Mutating a minibinder against a DUF3757 protein

The surface this binder covers is mostly beta strand, mixing hydrophobic side chains with acidic ones and bordered by loops. It belongs to a DUF3757 domain-containing protein from Gammaproteobacteria. All structures and binding outcomes here are computed predictions, not measurements.

The target sequence: MNSLHTTSLLAAVLTVSPCIVAANAHAMSCPVPQSVKYVNGVYIAPETFAGWEGNWVSQPHKKHSIKEFSTALYLSVEKSQQGGTLTNCSYSLGGDNGIIDLEYRKAGDENRLKTLIVSIEGQHNWSKEHGAVGIQGYECTKSASECQFIPLRLNKD

The starting 92-residue minibinder: MKTVKIKLDTESPDESAITEVTATQLSENVFEVPRGDLIIPDEEGFRRKQRPIALARIIDGDEVYNAAVVLRLDGDRVTVRVVPGLPVPPIN

A model of the two together, with the target as the first chain:
């Protein structure tokens, strides 16, 4: 007996709600779009890694709604998935207002350049990009929660 | 305003493609440079929220930024964000 309930639409909406993948205590991902807030002229999302606290923070920008996660970018001078810089998590803005990049900043030290070093080894959703001489790029264009990485260290300024 | 050297085609080892331009440094890792004859691959896709990775080398005195991401195009100006912590790559 096939049951025709209208609840499938509601279930689909609920399943599209934030999907948190918590399979590994060391694996992390970009912030889900709903966690990104606009505060004092920047987009910001708090993030705690083992051993430090910080935020994903944009450059100053006009306020627009966040539409969706766009991409995460990983660059490696060793041309290796074992270690490289997670340069940004990027989000599209509503109303055709472009893309904003969030960079990780250590709490209390947001104005200093720091480098989030991660591993993407064994993370299957990253695609190799054309690099530059001596630099290999990887990009993940899945959902924020599917673009997983293992944080290794935050380089000092 | 300051003078920096920029090379957008970082796939080429040819250092003769480095040009001197007058740039405005907007922050520690963000520069605004003249568009001039610079070619941004897939400019239409970039303007439509699909941002290609455009890598550049910027040399600012003794500082060498080995990769930069194009953030925006503003008429005859291009804004780029350099990626810190990427030292001069080993050439292989």
């Amino acid at each position: 007996m096939n049951s025709l309930h209208t609840t499938s639409l509601l279930a689909a909406v609920l399943t599209v709600s934030p999907c948190i993948v918590a399979a590994n205590a060391h694996a992390m991902s970009c912030p889900v779009p709903q966690s990104v807030k606009y505060v004092n002229g920047v987009y910001i999302a708090p993030e705690t890694f083992a051993g430090w606290e910080g935020n994903w923070v944009s450059q100053p920008h006009k306020k627009h709604s966040i539409k969706e996660f766009s991409t995460a970018l990983y660059l490696s001078v060793e041309k290796s998935q074992q270690g490289g810089t997670l340069t940004n998590c990027s989000y599209s803005l509503g109303g055709d207002n472009g893309i904003i990049d969030l960079e990780y900043r250590k709490a209390g030290d947001e104005n200093r350049l720091k480098t989030l070093i991660v591993s993407i080894e064994g993370q299957h959703n990253w695609s190799k990009e054309h690099g530059a001489v001596g630099i290999q790029g990887y990009e993940c264009t899945k959902s924020a929660s599917e673009c997983q990485f293992i944080p290794l260290r935050l380089n000092k300024d | 305003m300051k003078t920096v050297k920029i090379k957008l085609d970082t796939e080429s080892p040819d250092e003769s493609a480095i040009t001197e331009v007058t740039a405005t440094q907007l922050s520690e890792n963000v520069f605004e440079v003249p568009r001039g004859d610079l070619i941004i691959p897939d400019e239409e896709g970039f303007r439509r929220k699909q941002r290609p990775i455009a890598l550049a080398r910027i040399i600012d005195g003794d500082e060498v930024y080995n990769a930069a991401v194009v953030l925006r195009l503003d008429g005859d100006r291009v804004t780029v964000r350099v990626v810190p912590g990427l030292p001069v790559p080993p050439i292989n």

Each variant builds on the best design so far and is compared with it. Mutations are always in the binder.

The first variant changes Glu11 to Ser and Gly85 to Asn. Both loop residues only graze the target, at His130 through Val133 and at Thr115 respectively. The predicted result is a large gain in binding. The binder shifts, and Asn85 hydrogen bonds to the backbone of target Lys156 and rests against Asp157, while Ser11 makes no lasting contact. The new bond may help, though neither mutation is tested alone. Both carry forward.

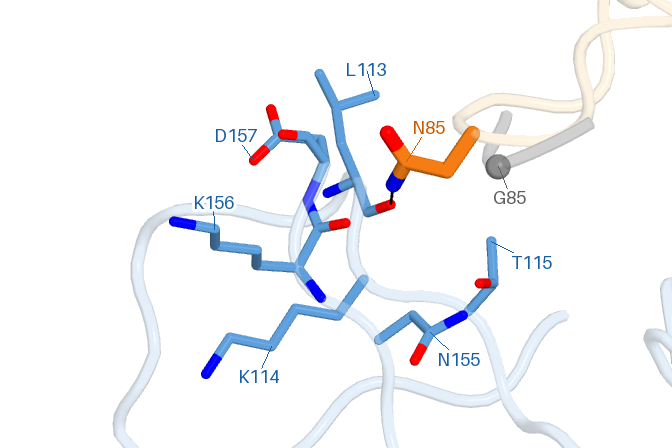
Gly85 to Asn near target Thr115, Lys156 and Asp157, with the old residue gray, the new one orange and the target blue. In every panel, a dashed line is a polar contact in that particular model; the text counts only contacts that most of the models share.

Next come Asp9 to Lys, on a strand outside the interface, and Asn85 to Gly, at the contact with target Lys156. With these, recognition is expected to deteriorate sharply. Lys9 merely brushes target Val133, and glycine has no side chain to donate the hydrogen bond. Either could contribute.

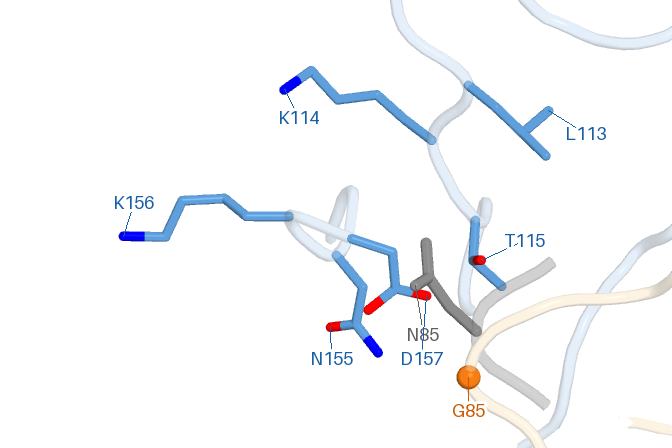
Asn85 to Gly beside target Asn155, Lys156 and Asp157.

Arg47 to Lys, in the helix, and Asp74 to Glu, in a strand, replace residues with no steady target contact. This variant is predicted to bind more strongly, and both mutations stay. Neither new residue holds the target either, so the cause is unclear, although binder Glu28 leaves target Leu113 for a salt bridge with Arg112.

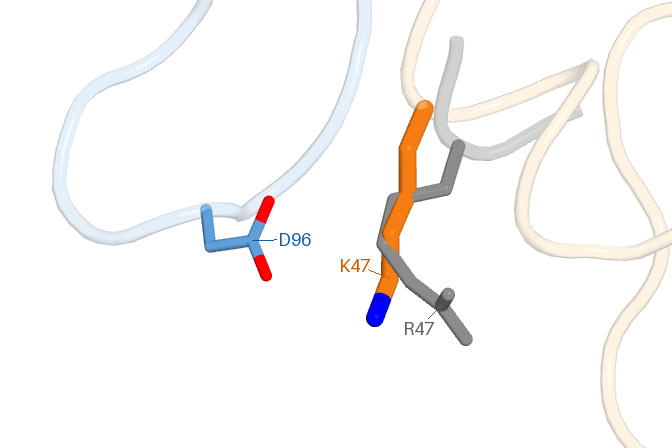
Arg47 to Lys, with target Asp96.

Leu73 to Asp alters a strand residue off the interface, while Val88 to Leu alters a loop residue lying against target Gly134 and Ile135. The modeled complex suggests much looser binding. Neither replacement keeps a target contact, and the binder moves. Leucine may fit poorly where the shorter valine sat, or the added charge may disturb the strand.

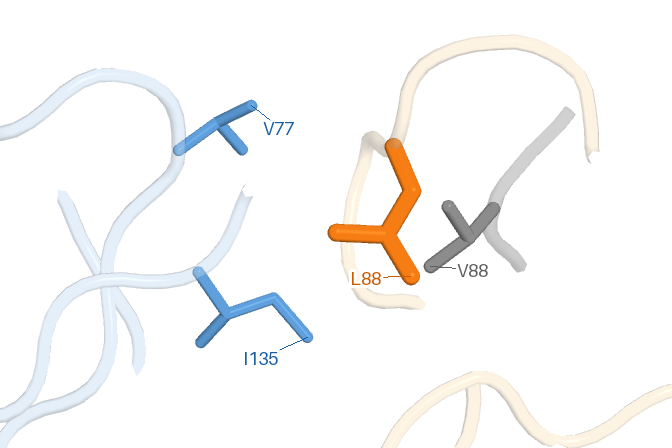
Val88 to Leu near target Val77 and Ile135, with the old binder overlaid on the new pose.

Pro84 to Ala and Ile91 to Leu involve loop contacts, the proline with target Arg112, Leu113 and Thr115 and the isoleucine with Val133. The variant is expected to associate far less readily. In the shifted complex, Ala84 only skims target Thr85 and Leu91 loses contact, suggesting that side-chain shape matters along this loop.

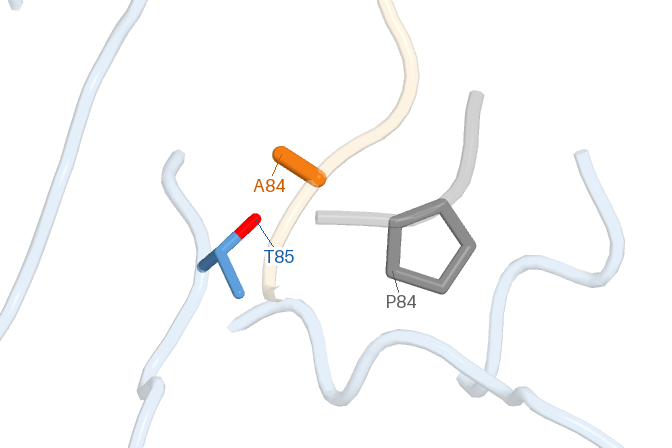
Pro84 to Ala near target Thr85, with the old binder overlaid on the new pose.

Ser27 to His comes with Arg81 to Leu. Ser27 hydrogen bonds to target Gln59, while Arg81 bonds to target Asn88 and forms salt bridges with Asp101 and Glu103. In the model, this variant engages the target much more weakly. His27 leans on target Pro60, and Leu81 hardly reaches Asp101. A hydrophobic side chain is probably a poor partner for two carboxylates.

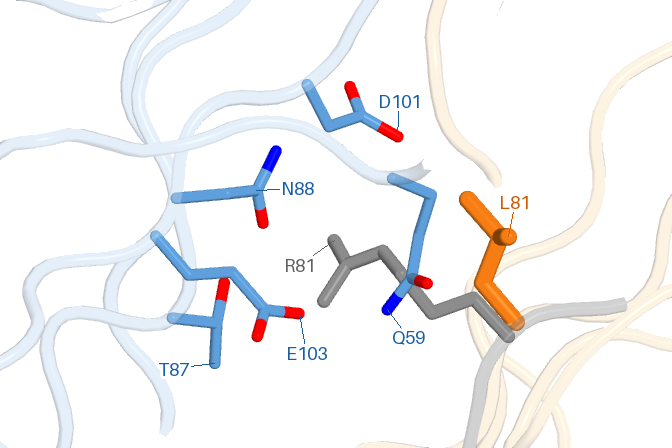
Arg81 to Leu facing target Asn88, Asp101 and Glu103.

Lys49 to Asn changes a helix residue touching target Ile99, and Leu86 to Phe a loop residue touching target Leu75, Thr85 and Ile135. The prediction is a large loss. Asn49 still meets Ile99, and Phe86 adds target Ser76 and Val77, but the binder moves and its Glu28 salt bridge breaks. The ring may gain local contact at the expense of overall fit.

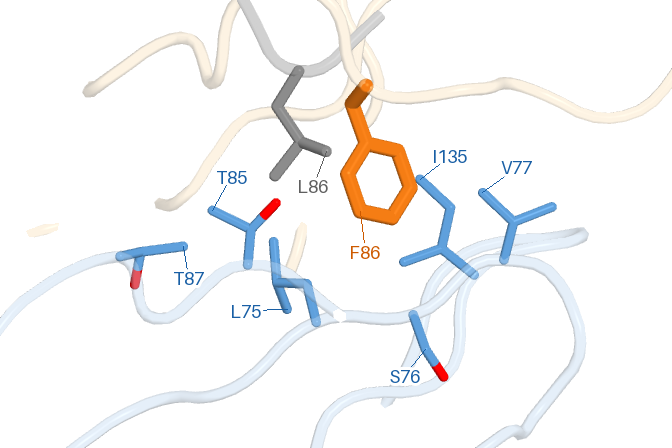
Leu86 to Phe among target Leu75, Val77, Thr85 and Ile135.

Ile53 to Tyr and Leu71 to Asn are strand mutations. Ile53 sits against target Leu75, Gly131 and Ala132, while Leu71 grazes Asp101. Predicted recognition deteriorates greatly. Tyr53 lies against target Thr71, Leu73 and Glu129 instead, and Asn71 hydrogen bonds to Asp101. The binder is displaced, perhaps because tyrosine is too bulky for the original site.

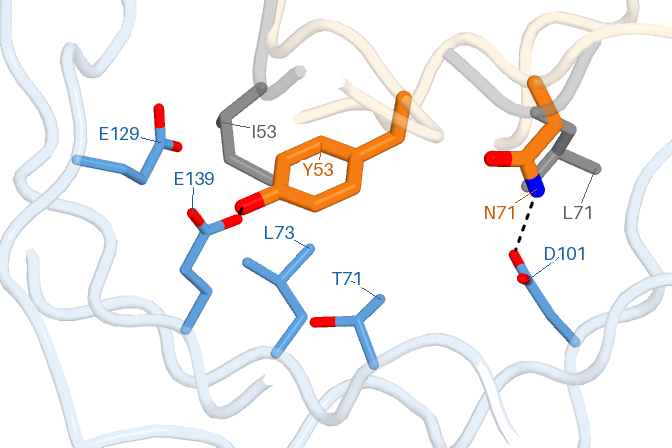
Ile53 to Tyr and Leu71 to Asn near target Leu73, Asp101 and Glu129, with the old binder overlaid on the new pose.

Lys49 to Trp and Arg81 to Ser revisit the contacts with target Ile99 and the acidic Asp101 and Glu103 pair. This variant is predicted to bind far less strongly. Trp49 settles on target Glu129 and His130, while Ser81 holds nothing. As with leucine at 81, the missing salt bridges are a plausible cause.

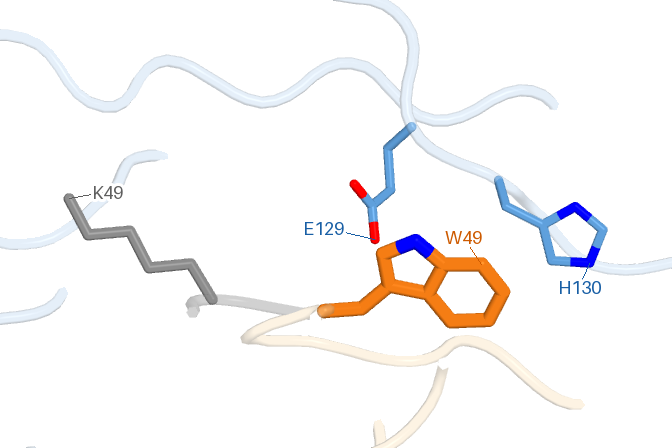
Lys49 to Trp near target Glu129 and His130, with the old binder overlaid on the new pose.

Asn85 to Gly is now paired with Ile91 to Pro. Asn85 currently hydrogen bonds with target Leu113, Asn155 and Lys156, and Ile91 touches target Val133. The model suggests much looser binding. Gly85 only brushes target Thr115 and Pro91 is disengaged, so the loop appears to lose its grip in both places.

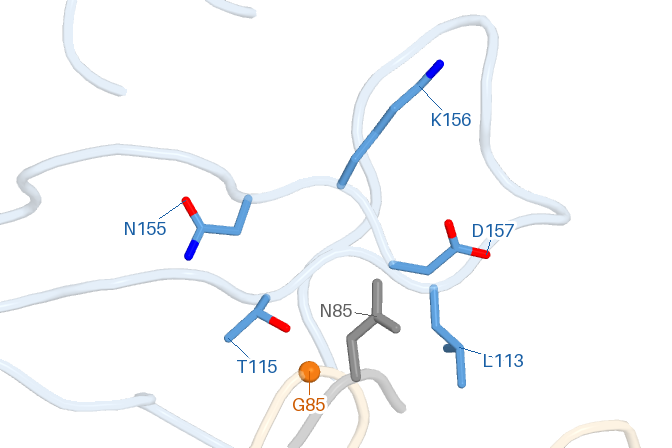
Asn85 to Gly near target Leu113, Asn155 and Lys156.

Arg51 to Tyr accompanies Ile91 to Leu, again at the Val133 contact. From its strand, Arg51 bonds to target Ser90, lies on Ile99 and pairs with Asp101. Association is predicted to be far poorer. Tyr51 keeps only Ile99, and Leu91 again lets go. The lost charge and the altered branching are both suspects.

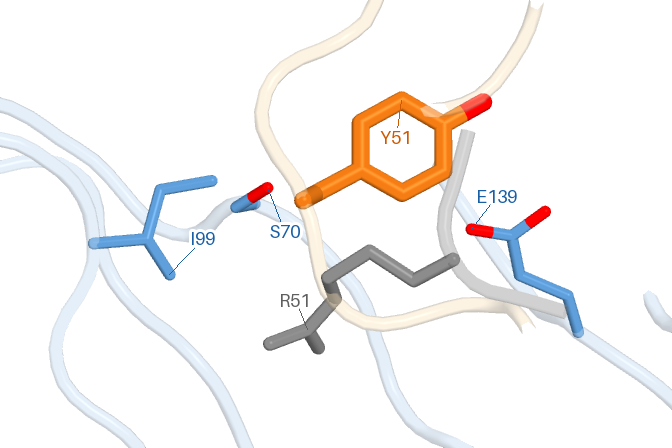
Arg51 to Tyr near target Ser70, Ile99 and Glu139, with the old binder overlaid on the new pose.

Leu55 to Val shortens a strand residue resting on target Ala132, and Ala67 to Glu replaces one just within reach of target Leu75 and Ile135. Modeled engagement is far weaker. No reliable binding arrangement emerges, so there are no contacts to interpret, though a carboxylate beside hydrophobic residues could be costly.

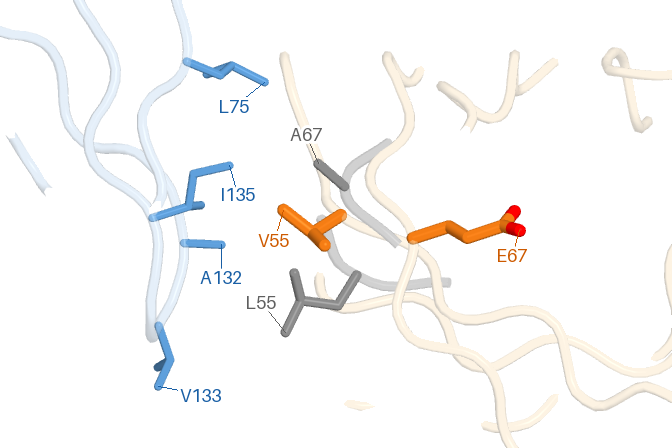
Ala67 to Glu and Leu55 to Val, overlaid on the earlier design's pose near target Leu75, Ala132 and Ile135.

Ser27 to Thr and Leu71 to Ile affect the hydrogen bond to target Gln59 and the faint contact with Asp101. The predicted result is a loss. Thr27 only grazes target Gln59 and Pro60, Ile71 makes no steady contact, and the binder shifts. Like histidine, threonine may not reproduce serine's bonding geometry.

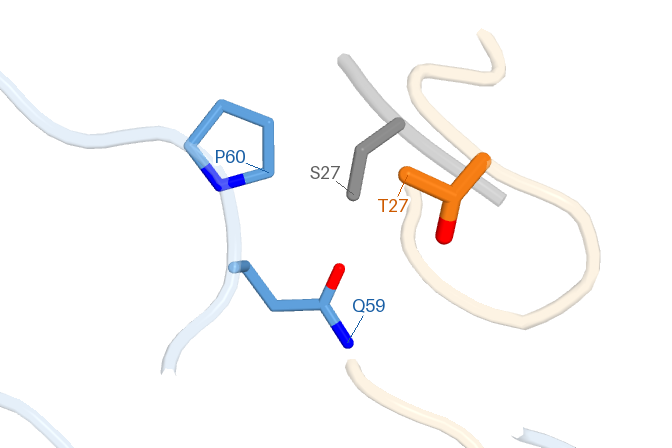
Ser27 to Thr beside target Gln59 and Pro60.

Ala17 to Asp changes a loop residue off the interface, and Glu28 to Asp shortens the partner of target Arg112. Recognition is expected to fall steeply. Asp17 stays clear of the target, and Asp28 scarcely reaches Arg112 or Leu113. The salt bridge probably needs glutamate's length as well as its charge.

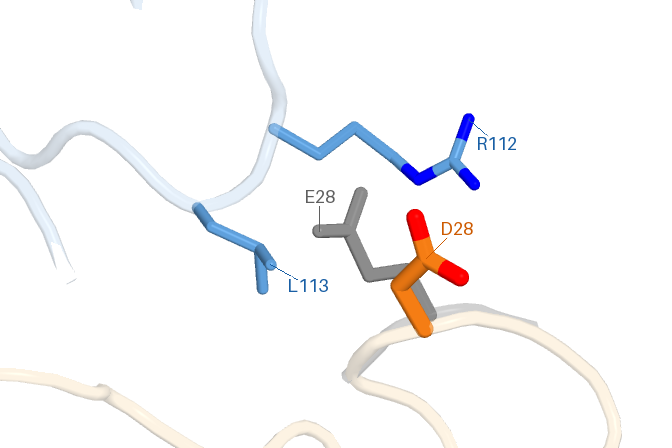
Glu28 to Asp near target Arg112 and Leu113, with the old binder overlaid on the new pose.

Pro52 to Ala changes a strand residue without target contact, while Asn85 to Gly changes the one bonded to target Leu113, Asn155 and Lys156. This variant is predicted to bind far more strongly, and both mutations are kept. Ala52 has no steady contact and Gly85 just brushes Asn155, but the binder resettles. Its Ser11 backbone and Pro13 meet target His130, and its Lys49 pairs with target Glu129, while the hydrogen bonds to target Gln59 go.

Proline lacks a backbone NH and often distorts strands, so removing it may let the neighboring Arg51 and Ile53 sit better. That remains an inference, since Ala52 is never tested alone. Gly85 also appears in two losing variants, so its effect may depend on its company.

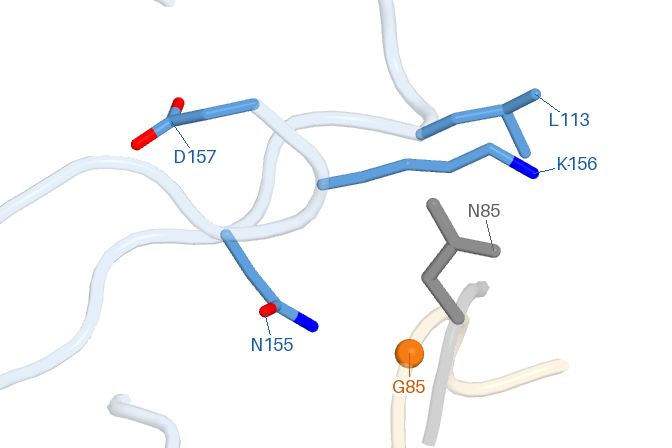
Asn85 to Gly with target Leu113, Asn155, Lys156 and Asp157.

Gln50 to His and Gly85 to Gln alter loop residues that rest on target Ile99 and graze Asn155, respectively. The modeled complex indicates much looser binding. His50 loses Ile99, Gln85 gains nothing, and the binder's Ser11 and Pro13 slip off target His130. Those losses may outweigh new hydrophobic contacts elsewhere.

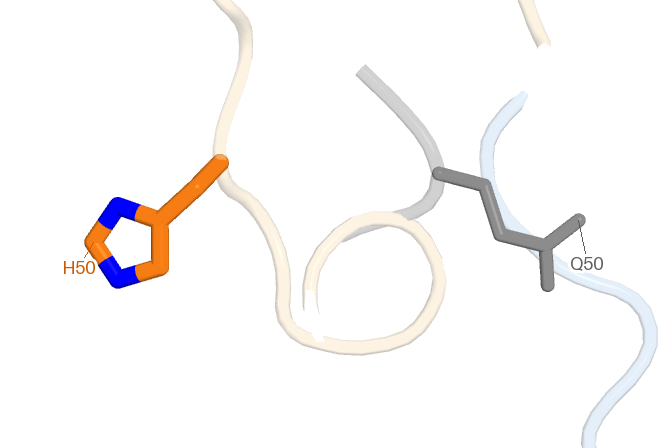
Gln50 to His, with the old binder overlaid on the new pose and no target residue close enough to draw.

Arg72 to Tyr replaces a strand residue that lies on target Ile99 and pairs with Asp101, and Pro84 to Leu one that touches target Leu113 and Thr115. The variant is predicted to associate far less readily. Tyr72 hydrogen bonds to target Ser90 and Asp101, and Leu84 touches Leu113 and Asp157. Neutral hydrogen bonds may not replace a salt bridge, and leucine, like alanine, lacks proline's rigidity.

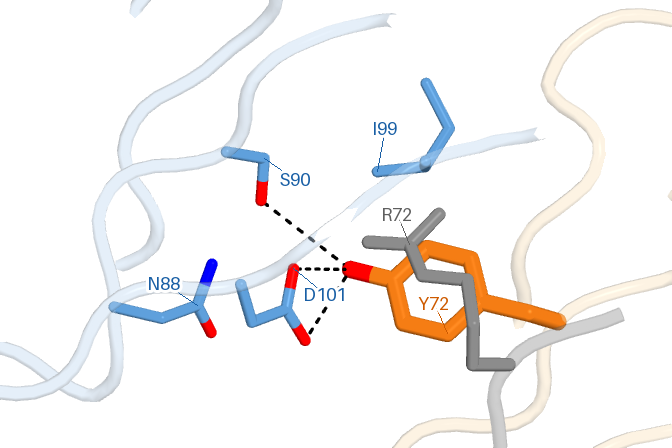
Arg72 to Tyr near target Ser90, Ile99 and Asp101.

The best design overall carries Glu11 to Ser, Arg47 to Lys, Pro52 to Ala and Asp74 to Glu, with position 85 back at glycine. It is predicted to bind far better than the start, with a confidently modeled interface.

Its sequence: MKTVKIKLDTSSPDESAITEVTATQLSENVFEVPRGDLIIPDEEGFKRKQRAIALARIIDGDEVYNAAVVLRLEGDRVTVRVVPGLPVPPIN

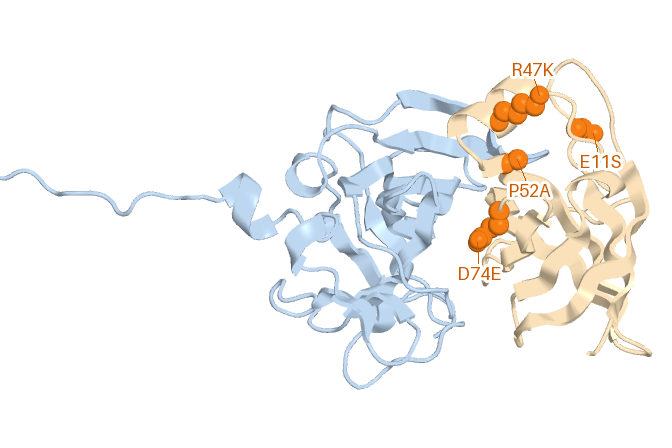
The final complex, with the target pale blue, the binder pale orange and side chains that differ from the start as orange spheres.

For this target, the predictions favor positive side chains over the acidic strands: binder Arg81 at target Asp101 and Glu103, Arg72 at Asp101, and Lys49 and Arg51 at Glu129 and Glu139. Beside them, they favor aliphatic packing, with binder Ile53 on target Leu73 and Leu75, Leu55 on Ala132, Leu86 on Leu75 and Val77, and Val88 on Ile135. At the target's Arg112 and Leu113 loop, they favor a full-length glutamate at binder position 28 and proline at 84.

They argue against removing the interface arginines, putting aromatic rings at 53 or 86, and assuming that conservative swaps at 28, 88 or 91 are harmless. Positions with no direct contact, such as 52, also deserve attention. Because the mutations come in pairs, each single-position preference is tentative.